Target, a bacterial AXH domain-containing protein: MVYYCNARGDSPVEEFLDTLDRKAFIKVAAFIQYLAEQGPNLHRPYSDHVRGFLRELRIGSGGNSVRVLYCFMTGSKIVLLHGFLKKDQALRASDIELAENRMRDWKSRIGVESK

Starting antibody heavy chain (HC) and light chain (LC), each numbered sequentially: VH: QVQLVQSGAEVKKPGSSVKVSCKASGGTFNNVLIGWVRQAPGQGLEWVGSVIPVYGEANYARKFQGRVTITADKSSNIAYMELTSLRFEDTAVYYCARGEVPDYLLLLLKPFFEFPVWGQGTTVTVSS VL: QSALTQPPSASGSPGQSVTISCTGTYNDVNRLDGVSWYQQHAGKVPKLMIFEDSKRPSGVPDRFSGSKSGNTASLTVSGLQAEDEADYYCSSDTRKPKSLVFGGGTKLTVL

Folding the sequences together gives this model.
Amino acid sequence: MVYYCNARGDSPVEEFLDTLDRKAFIKVAAFIQYLAEQGPNLHRPYSDHVRGFLRELRIGSGGNSVRVLYCFMTGSKIVLLHGFLKKDQALRASDIELAENRMRDWKSRIGVESK
Amino acid sequence: QVQLVQSGAEVKKPGSSVKVSCKASGGTFNNVLIGWVRQAPGQGLEWVGSVIPVYGEANYARKFQGRVTITADKSSNIAYMELTSLRFEDTAVYYCARGEVPDYLLLLLKPFFEFPVWGQGTTVTVSS
Amino acid sequence: QSALTQPPSASGSPGQSVTISCTGTYNDVNRLDGVSWYQQHAGKVPKLMIFEDSKRPSGVPDRFSGSKSGNTASLTVSGLQAEDEADYYCSSDTRKPKSLVFGGGTKLTVL
């Protein structure tokens, strides 16, 4: 499991996680661990397909709906692309597009492929 | 039961360096955080820095940035703290301390600053 | 100065309860993260009494309790005993930077 980082070394998912209160942070971290253990076998209601190679990790905490968009890469890597609080019933196009842009950027700079 | 045994007391001159060792027995450096905490005579506890031995990830208190290096050798179960450009105010007891890091925090490279296990301390005296 | 403020001393008689406070003192610390409490008898190494605000390690009596509200954490020692006489330090985790901050310490005297 790895964080997406831009060329400057900033990690937007890590920054997002650091904004959570401690209880929510621990719960989100535990779900990320579960994803790492289950890998591709993680299914609804914990995870869902979004489009293409993009997947969604779903975490409820204290009435909040936390989402972490991620993908699988070669070498058994799980890349965490974008974390946010879901405010609507459907994912926003802007969040999906941001995660897709980060996935393309990671593949280009690191030299890995989506699975 | 894990125990931490530190190297012996040191007397140093100003401007020199000291390297204190901390050996774990009865456990491994898997999934742990090793912290270094000092206590000047009659003063409180002060965090110097820490390392996650599995990854070699070290963090330092701002006060010591540039003068301290904290390392760990996972194969030997020894951690080290080196402090350079010693000053009179660096006179203190230096403790190493150990806590276990939950896997979910370790995966995210997050420290967990809970120290149930402490070394006996190493007295460093800086005098001319 | 420490970013965490503790009273320099506290006292109580045997059987009473004493509460030691720990308050964030810098504007950039809006909320204490994981709070621990350490007991240190004179000439001894620190001992972990409370972690994660209110959890007790195995072997720590339940008369030691921790709580946190807003920017203040508290250690309460009930049923005060002579062996509770020691220095007590709070600590708080930070996430940015990844660091640990100790309070200045409180000398607890049992009268």

All structures and outcomes here are computed predictions, not laboratory measurements.

## Variant 1

Problem: What does LC D93S do in CDR-L3?

Solution: Predicted binding is essentially unchanged, so the starting design remains the running best. LC Asp93 forms a salt bridge with target Arg22, which the short, neutral serine gives up. LC Asp33 also stops packing against Arg22, and LC Arg95 loses its hydrogen bond to the target Leu20 backbone. LC Leu32 settles against target Phe25, perhaps compensating.

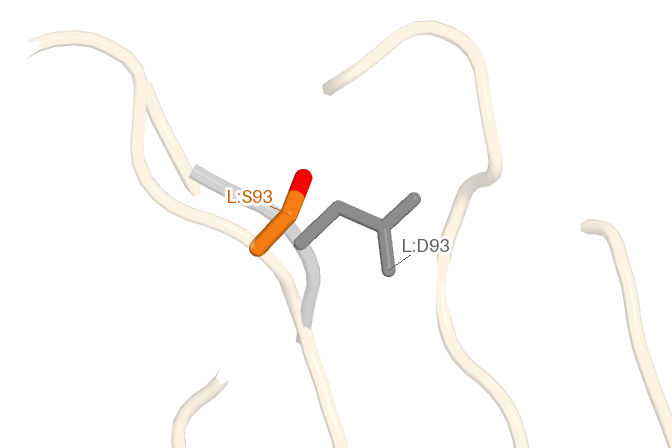
LC D93S, with the old binder overlaid on the new pose and no target residue near enough to draw; close-ups show old side chains gray, new ones orange and target residues blue. The close-ups each come from a single predicted structure, whose polar contacts are dashed; a bond that most other predictions lack is treated as absent in the text.

## Variant 2

Problem: How does HC L108G in CDR-H3 fare together with LC G34D in CDR-L1?

Solution: The pair is computed to be unfavorable and is dropped. HC Leu108 packs against target Tyr3, Ala29 and Ile32, and its backbone hydrogen-bonds to Tyr3, while LC Gly34 only grazes target Arg22. No reliable pose emerges. Removing the leucine's hydrophobic bulk is a plausible cause, but the new aspartate may contribute.

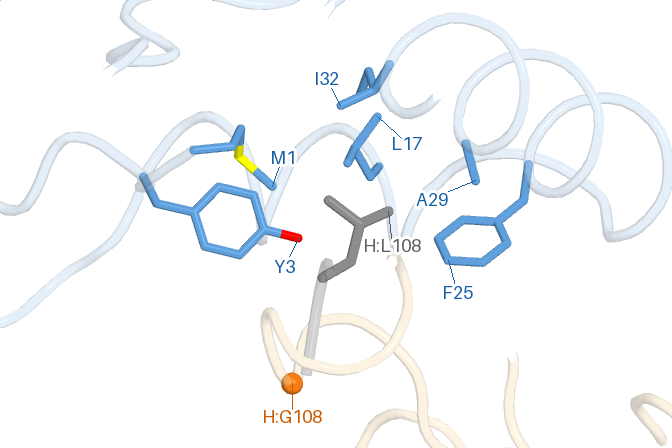
HC L108G overlaid on the earlier pose, near target Tyr3, Phe25, Ala29 and Ile32.

## Variant 3

Problem: What follows from HC N30S in CDR-H1 plus LC D93T?

Solution: This variant is expected to be a weaker binder and is set aside. HC Asn30 has no consistent target contact, whereas LC Asp93 pairs with target Arg22. The new complex cannot be modelled with confidence. Since serine is tolerated at LC position 93, lost charge alone seems insufficient; threonine's branching or the HC change may matter.

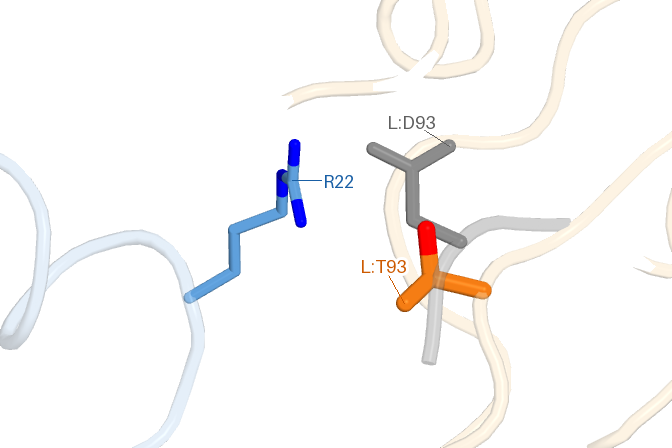
LC D93T overlaid on the earlier pose, beside target Arg22.

## Variant 4

Problem: What happens when HC L108R accompanies LC G34Y?

Solution: The predicted effect is negative, and neither change is kept. Arginine brings charge to the leucine's largely nonpolar site at target Tyr3, Ala29 and Ile32, while tyrosine adds a large ring near target Arg22. Either could disrupt the fit, and the resulting pose is too uncertain to say which.

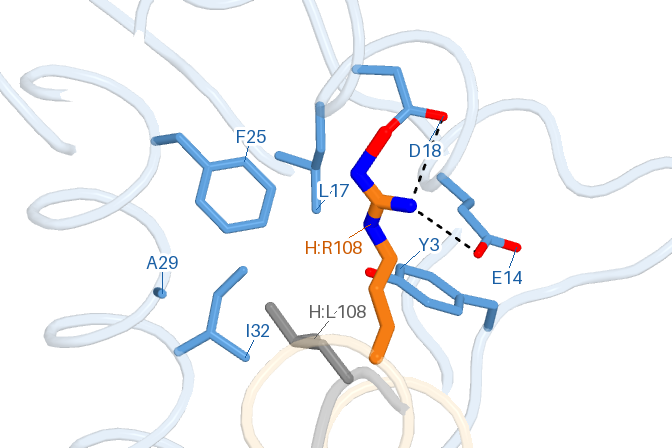
HC L108R among target residues including Tyr3, Phe25, Ala29 and Ile32.

## Variant 5

Problem: How does LC D93N compare with the running best?

Solution: Predicted binding is about the same, so aspartate stays. Asparagine has a similar shape but no charge, and only brushes target Arg22. LC Lys98 also loses its salt bridge to target Glu14. Meanwhile, HC Phe112 gains packing against target Arg22, Phe25 and Ile26, which may offset these losses.

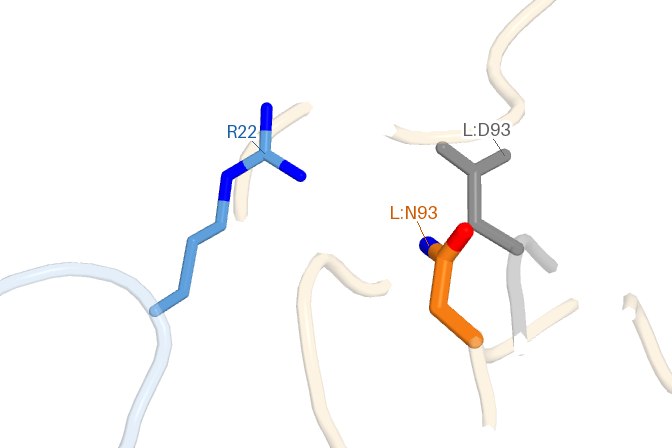
LC D93N beside target Arg22.

## Variant 6

Problem: What is the effect of HC G99A at the base of CDR-H3?

Solution: Predicted binding is improved, and this becomes the running best. Neither glycine nor alanine makes steady contact with the target. HC Phe112 comes to rest against target Arg22, Phe25 and Ile26, while LC Asp33 loses its packing on Arg22 and LC Lys98 its bridge to target Glu14. Alanine restricts backbone motion and may steady the long loop. The Phe112 contacts also appear in variant 5, so they may not be the whole explanation.

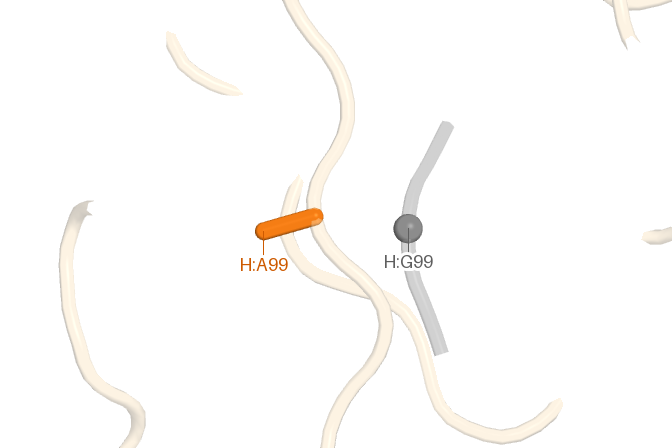
HC G99A, with no target residue near enough to draw.

## Variant 7

Problem: What comes of HC G56D in CDR-H2 with HC E114D in CDR-H3?

Solution: Together they are computed to be unfavorable and are discarded. In the running best, HC Glu114 forms a salt bridge with target Arg22; the shorter aspartate does not. New packing of HC Leu107 on target Ile32 and LC Asp33 on Arg22 is apparently not enough. HC position 56 has no steady contact in either form, but replacing its glycine could strain the loop.

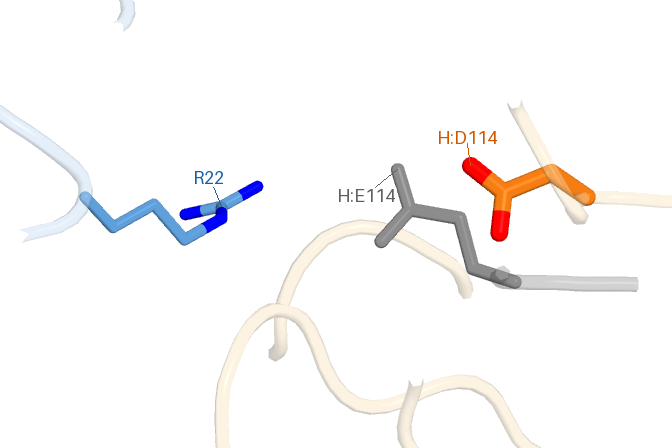
HC E114D near target Arg22.

## Variant 8

Problem: How do HC Y104Q in CDR-H3 and LC D33N in CDR-L1 perform together?

Solution: Predicted binding is reduced, so the running best stands. HC Tyr104 lies across target Ile26, Ala29, Ala30 and Gln33, while LC Asp33 only just reaches target Arg22. The variant has no dependable pose. Glutamine probably covers that helix face less well than an aromatic ring, though losing negative charge near Arg22 may also count.

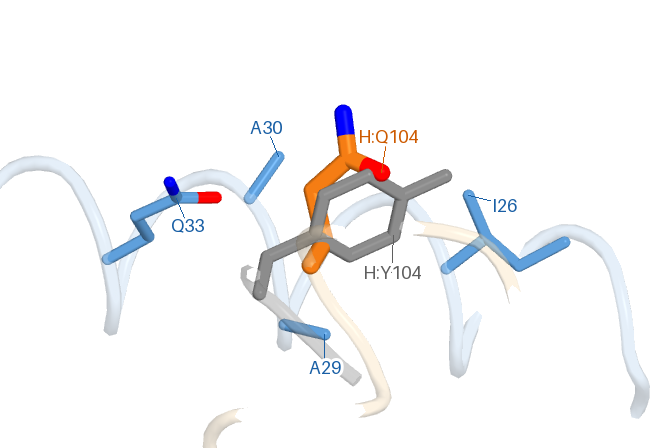
HC Y104Q with target Ile26, Ala29, Ala30 and Gln33.

## Variant 9

Problem: What does LC T94V do in CDR-L3?

Solution: The predicted effect is positive, and valine joins HC Ala99 in the running best. The change swaps a hydroxyl for a methyl at a position with no steady target contact before or after. Elsewhere, HC Leu107 gains packing against target Ile32. The benefit is probably indirect, perhaps through how the loops support each other.

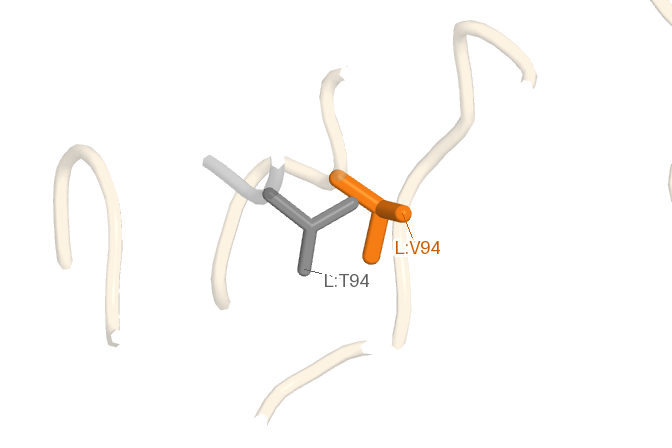
LC T94V, with no target residue near enough to draw.

## Variant 10

Problem: What results from HC D103L in CDR-H3 plus LC N30E in CDR-L1?

Solution: The variant is expected to be a stronger binder, and both changes enter the running best. HC Asp103 scarcely meets target Gln33, whereas leucine packs against it. LC position 30 makes no lasting contact either way. The gain comes despite HC Leu107 leaving target Met1 and Ile32, and HC Glu114 losing its bridge to target Arg22. Nonpolar cover for Gln33 is a reasonable explanation, but neither change is tested alone.

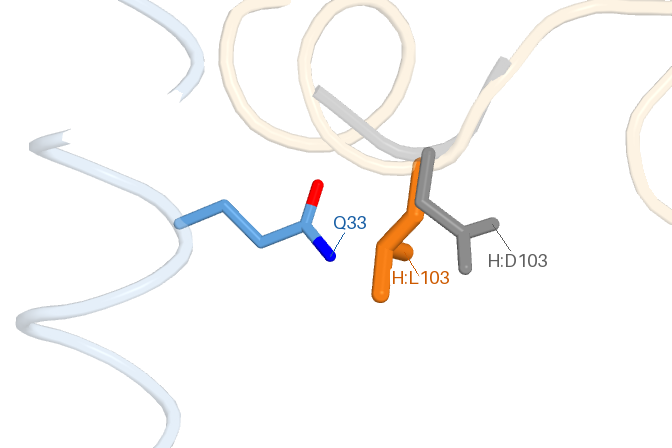
HC D103L beside target Gln33.

## Variant 11

Problem: How does HC E57T in CDR-H2 fare alongside LC L32I in CDR-L1?

Solution: Predicted binding is greatly reduced, and the pair is dropped. Neither position has a steady target contact before or after, and HC Glu114 even regains its salt bridge with target Arg22. The contacts do not explain the loss. Both new side chains branch next to the backbone, which might alter loop shape.

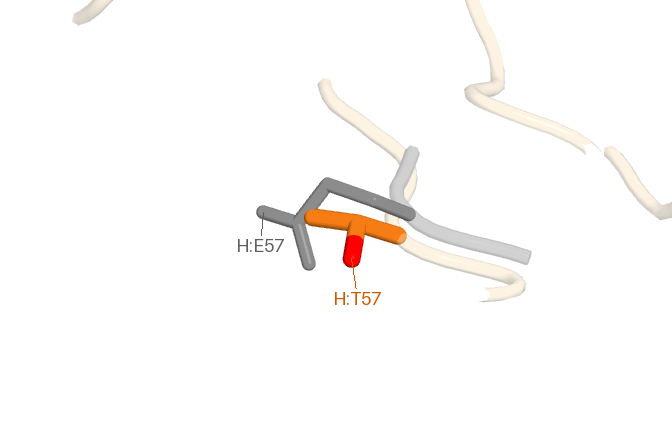
HC E57T, with no target residue near enough to draw.

## Variant 12

Problem: What happens with HC P116D at the end of CDR-H3 and LC D93E?

Solution: This combination is computed to be strongly unfavorable and is not kept. HC Pro116 has no regular contact with the target, while LC Asp93 bridges to target Arg22. The changes remove a backbone constraint and lengthen an acidic side chain, but with no trustworthy pose their roles cannot be separated here.

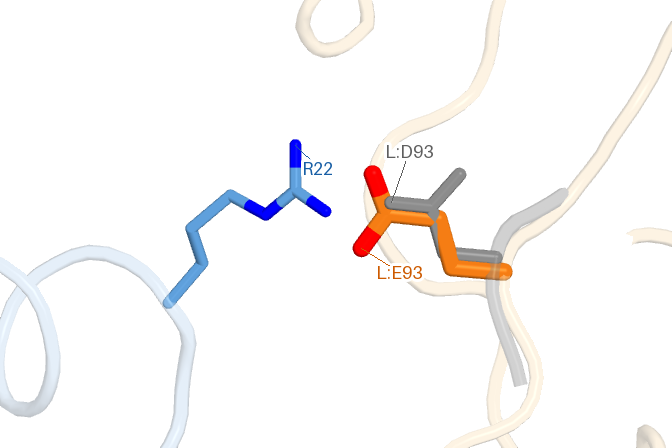
LC D93E overlaid on the earlier pose, beside target Arg22.

## Variant 13

Problem: What does HC P116D do alone?

Solution: The predicted effect is roughly neutral, so proline stays. Aspartate likewise makes no steady target contact. HC Glu114 and LC Glu52 gain salt bridges to target Arg22, while LC Arg31 loses its hydrogen bond to the target Asp18 backbone. Extra charge pairing around Arg22 brings no net predicted gain here.

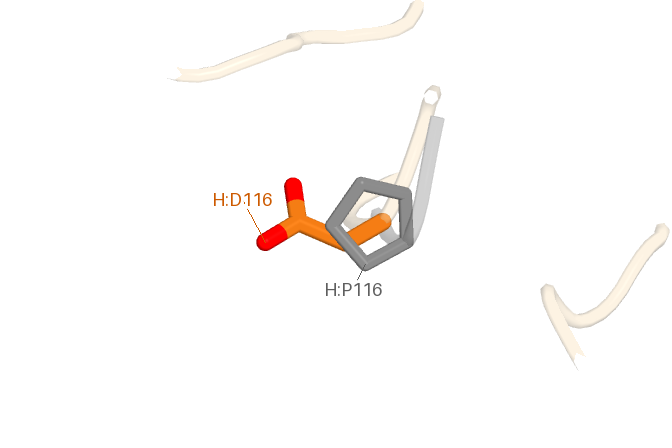
HC P116D, with no target residue near enough to draw.

## Variant 14

Problem: What does LC D93E do alone?

Solution: A weaker binder is expected, and aspartate is retained. Glutamate preserves the bridge to target Arg22, and HC Glu114 adds its own. The LC Arg31 bond to target Asp18 disappears, as it does without penalty in variant 13. Since serine and asparagine are tolerated on the starting design, fit may matter more than charge here. The larger loss in variant 12 suggests that HC P116D compounds the problem.

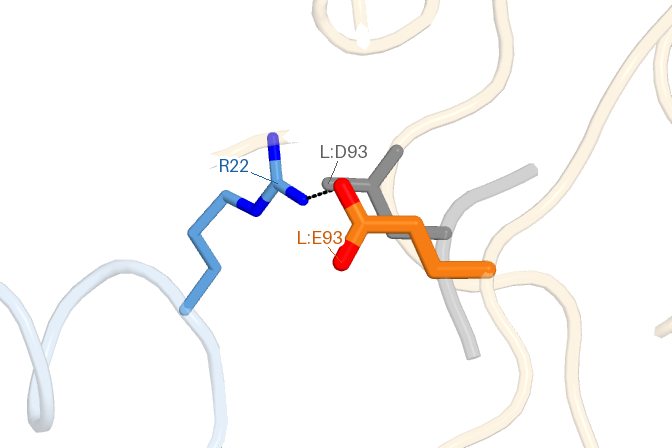
LC D93E beside target Arg22.

## Variant 15

Problem: How does HC E57T fare by itself?

Solution: Predicted binding is reduced, leaving the running best in place. Neither glutamate nor threonine holds a target contact, and only the LC Arg31 bond to target Asp18 is lost, so the cause is unclear. The drop is smaller than in variant 11, suggesting that LC L32I adds to the cost there.

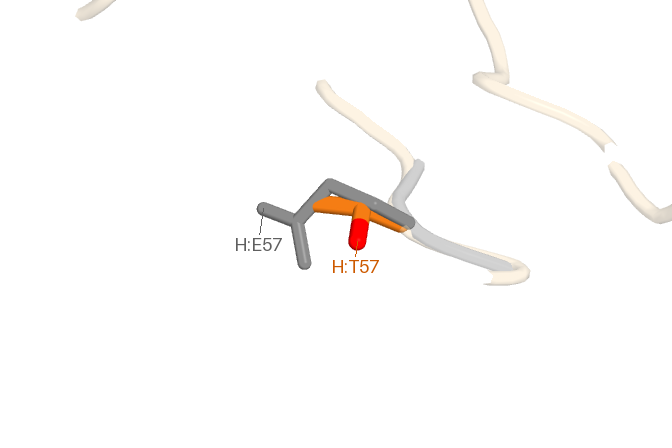
HC E57T, with no target residue close enough to show.

## Variant 16

Problem: What is the effect of HC F112W in CDR-H3?

Solution: The predicted effect is strongly negative, so phenylalanine stays. HC Phe112 packs against target Arg22, Phe25 and Ile26. Tryptophan keeps Arg22 and Ile26 but misses Phe25, and the LC Arg31 bond to target Asp18 is lost. The larger ring system probably cannot sit as snugly against this helix.

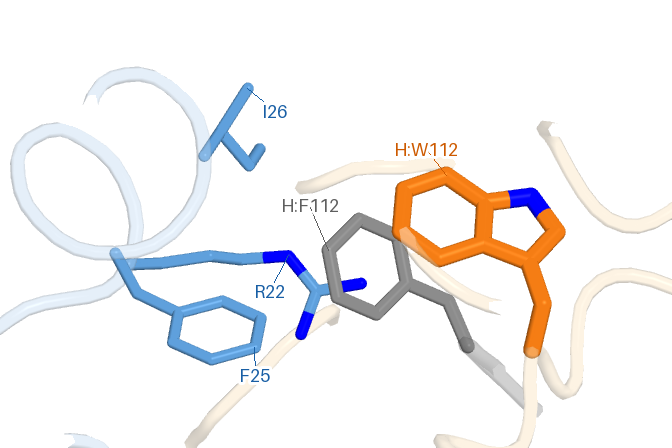
HC F112W with target Arg22, Phe25 and Ile26.

## Variant 17

Problem: What follows from LC D33Y in CDR-L1?

Solution: The change is computed to be highly unfavorable and is discarded. In the running best, LC Asp33 forms a salt bridge with target Arg22; with tyrosine, no credible pose is found. Lost charge, added bulk or both are likely responsible.

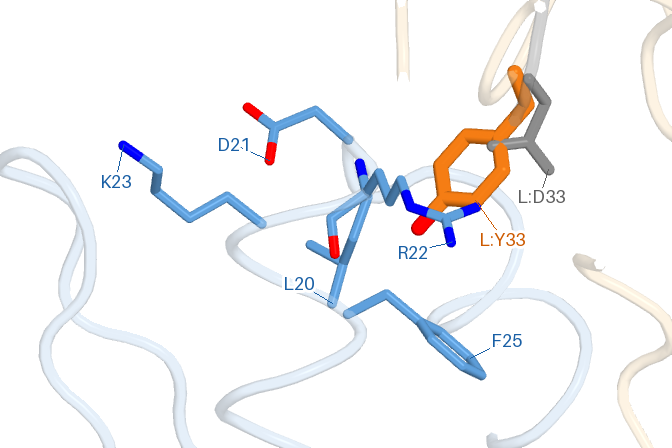
LC D33Y near target Leu20, Asp21, Arg22, Lys23 and Phe25.

## The overall best

Variant 10 carries HC G99A, HC D103L, LC N30E and LC T94V. It has a confidently modelled interface and is expected to be a much stronger binder than the start.

Its sequences are: VH: QVQLVQSGAEVKKPGSSVKVSCKASGGTFNNVLIGWVRQAPGQGLEWVGSVIPVYGEANYARKFQGRVTITADKSSNIAYMELTSLRFEDTAVYYCARAEVPLYLLLLLKPFFEFPVWGQGTTVTVSS VL: QSALTQPPSASGSPGQSVTISCTGTYNDVERLDGVSWYQQHAGKVPKLMIFEDSKRPSGVPDRFSGSKSGNTASLTVSGLQAEDEADYYCSSDVRKPKSLVFGGGTKLTVL

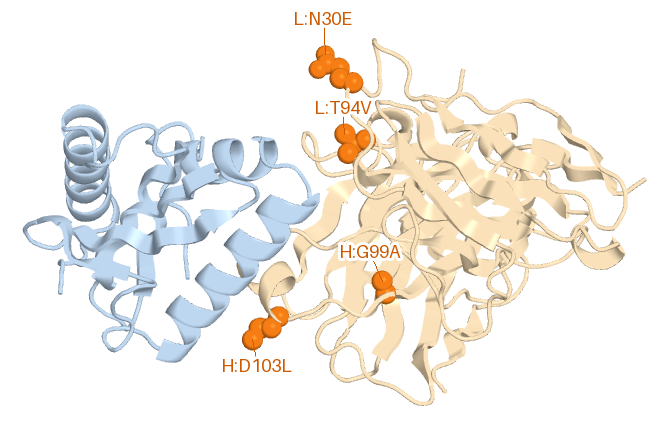
The final complex, with the target pale blue, the binder pale orange and side chains that differ from the start as orange spheres.

## What this target wants

The predictions favor hydrophobic and aromatic CDR-H3 side chains along the target helix from Arg22 to Gln33. HC Tyr104 covers Ile26, Ala29 and Gln33, with HC Leu103 and Leu107 also on Gln33. HC Leu108 reaches Tyr3, Phe25, Ala29 and Ile32, HC Leu105 meets Phe25, and HC Phe112 fits against Arg22, Phe25 and Ile26.

Complementary charges border this patch. LC Asp33 and Asp93 pair with target Arg22, HC Lys110 with target Glu14 and Asp18, and LC Lys96 with target Glu15. LC Arg31 and Arg95 hydrogen-bond to the target backbone. Away from direct contact, the models prefer HC Ala99, HC Glu57 and LC Val94.

The predictions argue against tryptophan at HC 112, tyrosine at LC 33, glutamate at LC 93 and threonine at HC 57. Replacing HC Tyr104 or Leu108 also looks risky, although the evidence comes only from paired changes. Around target Arg22, good fit appears to count for more than additional salt bridges.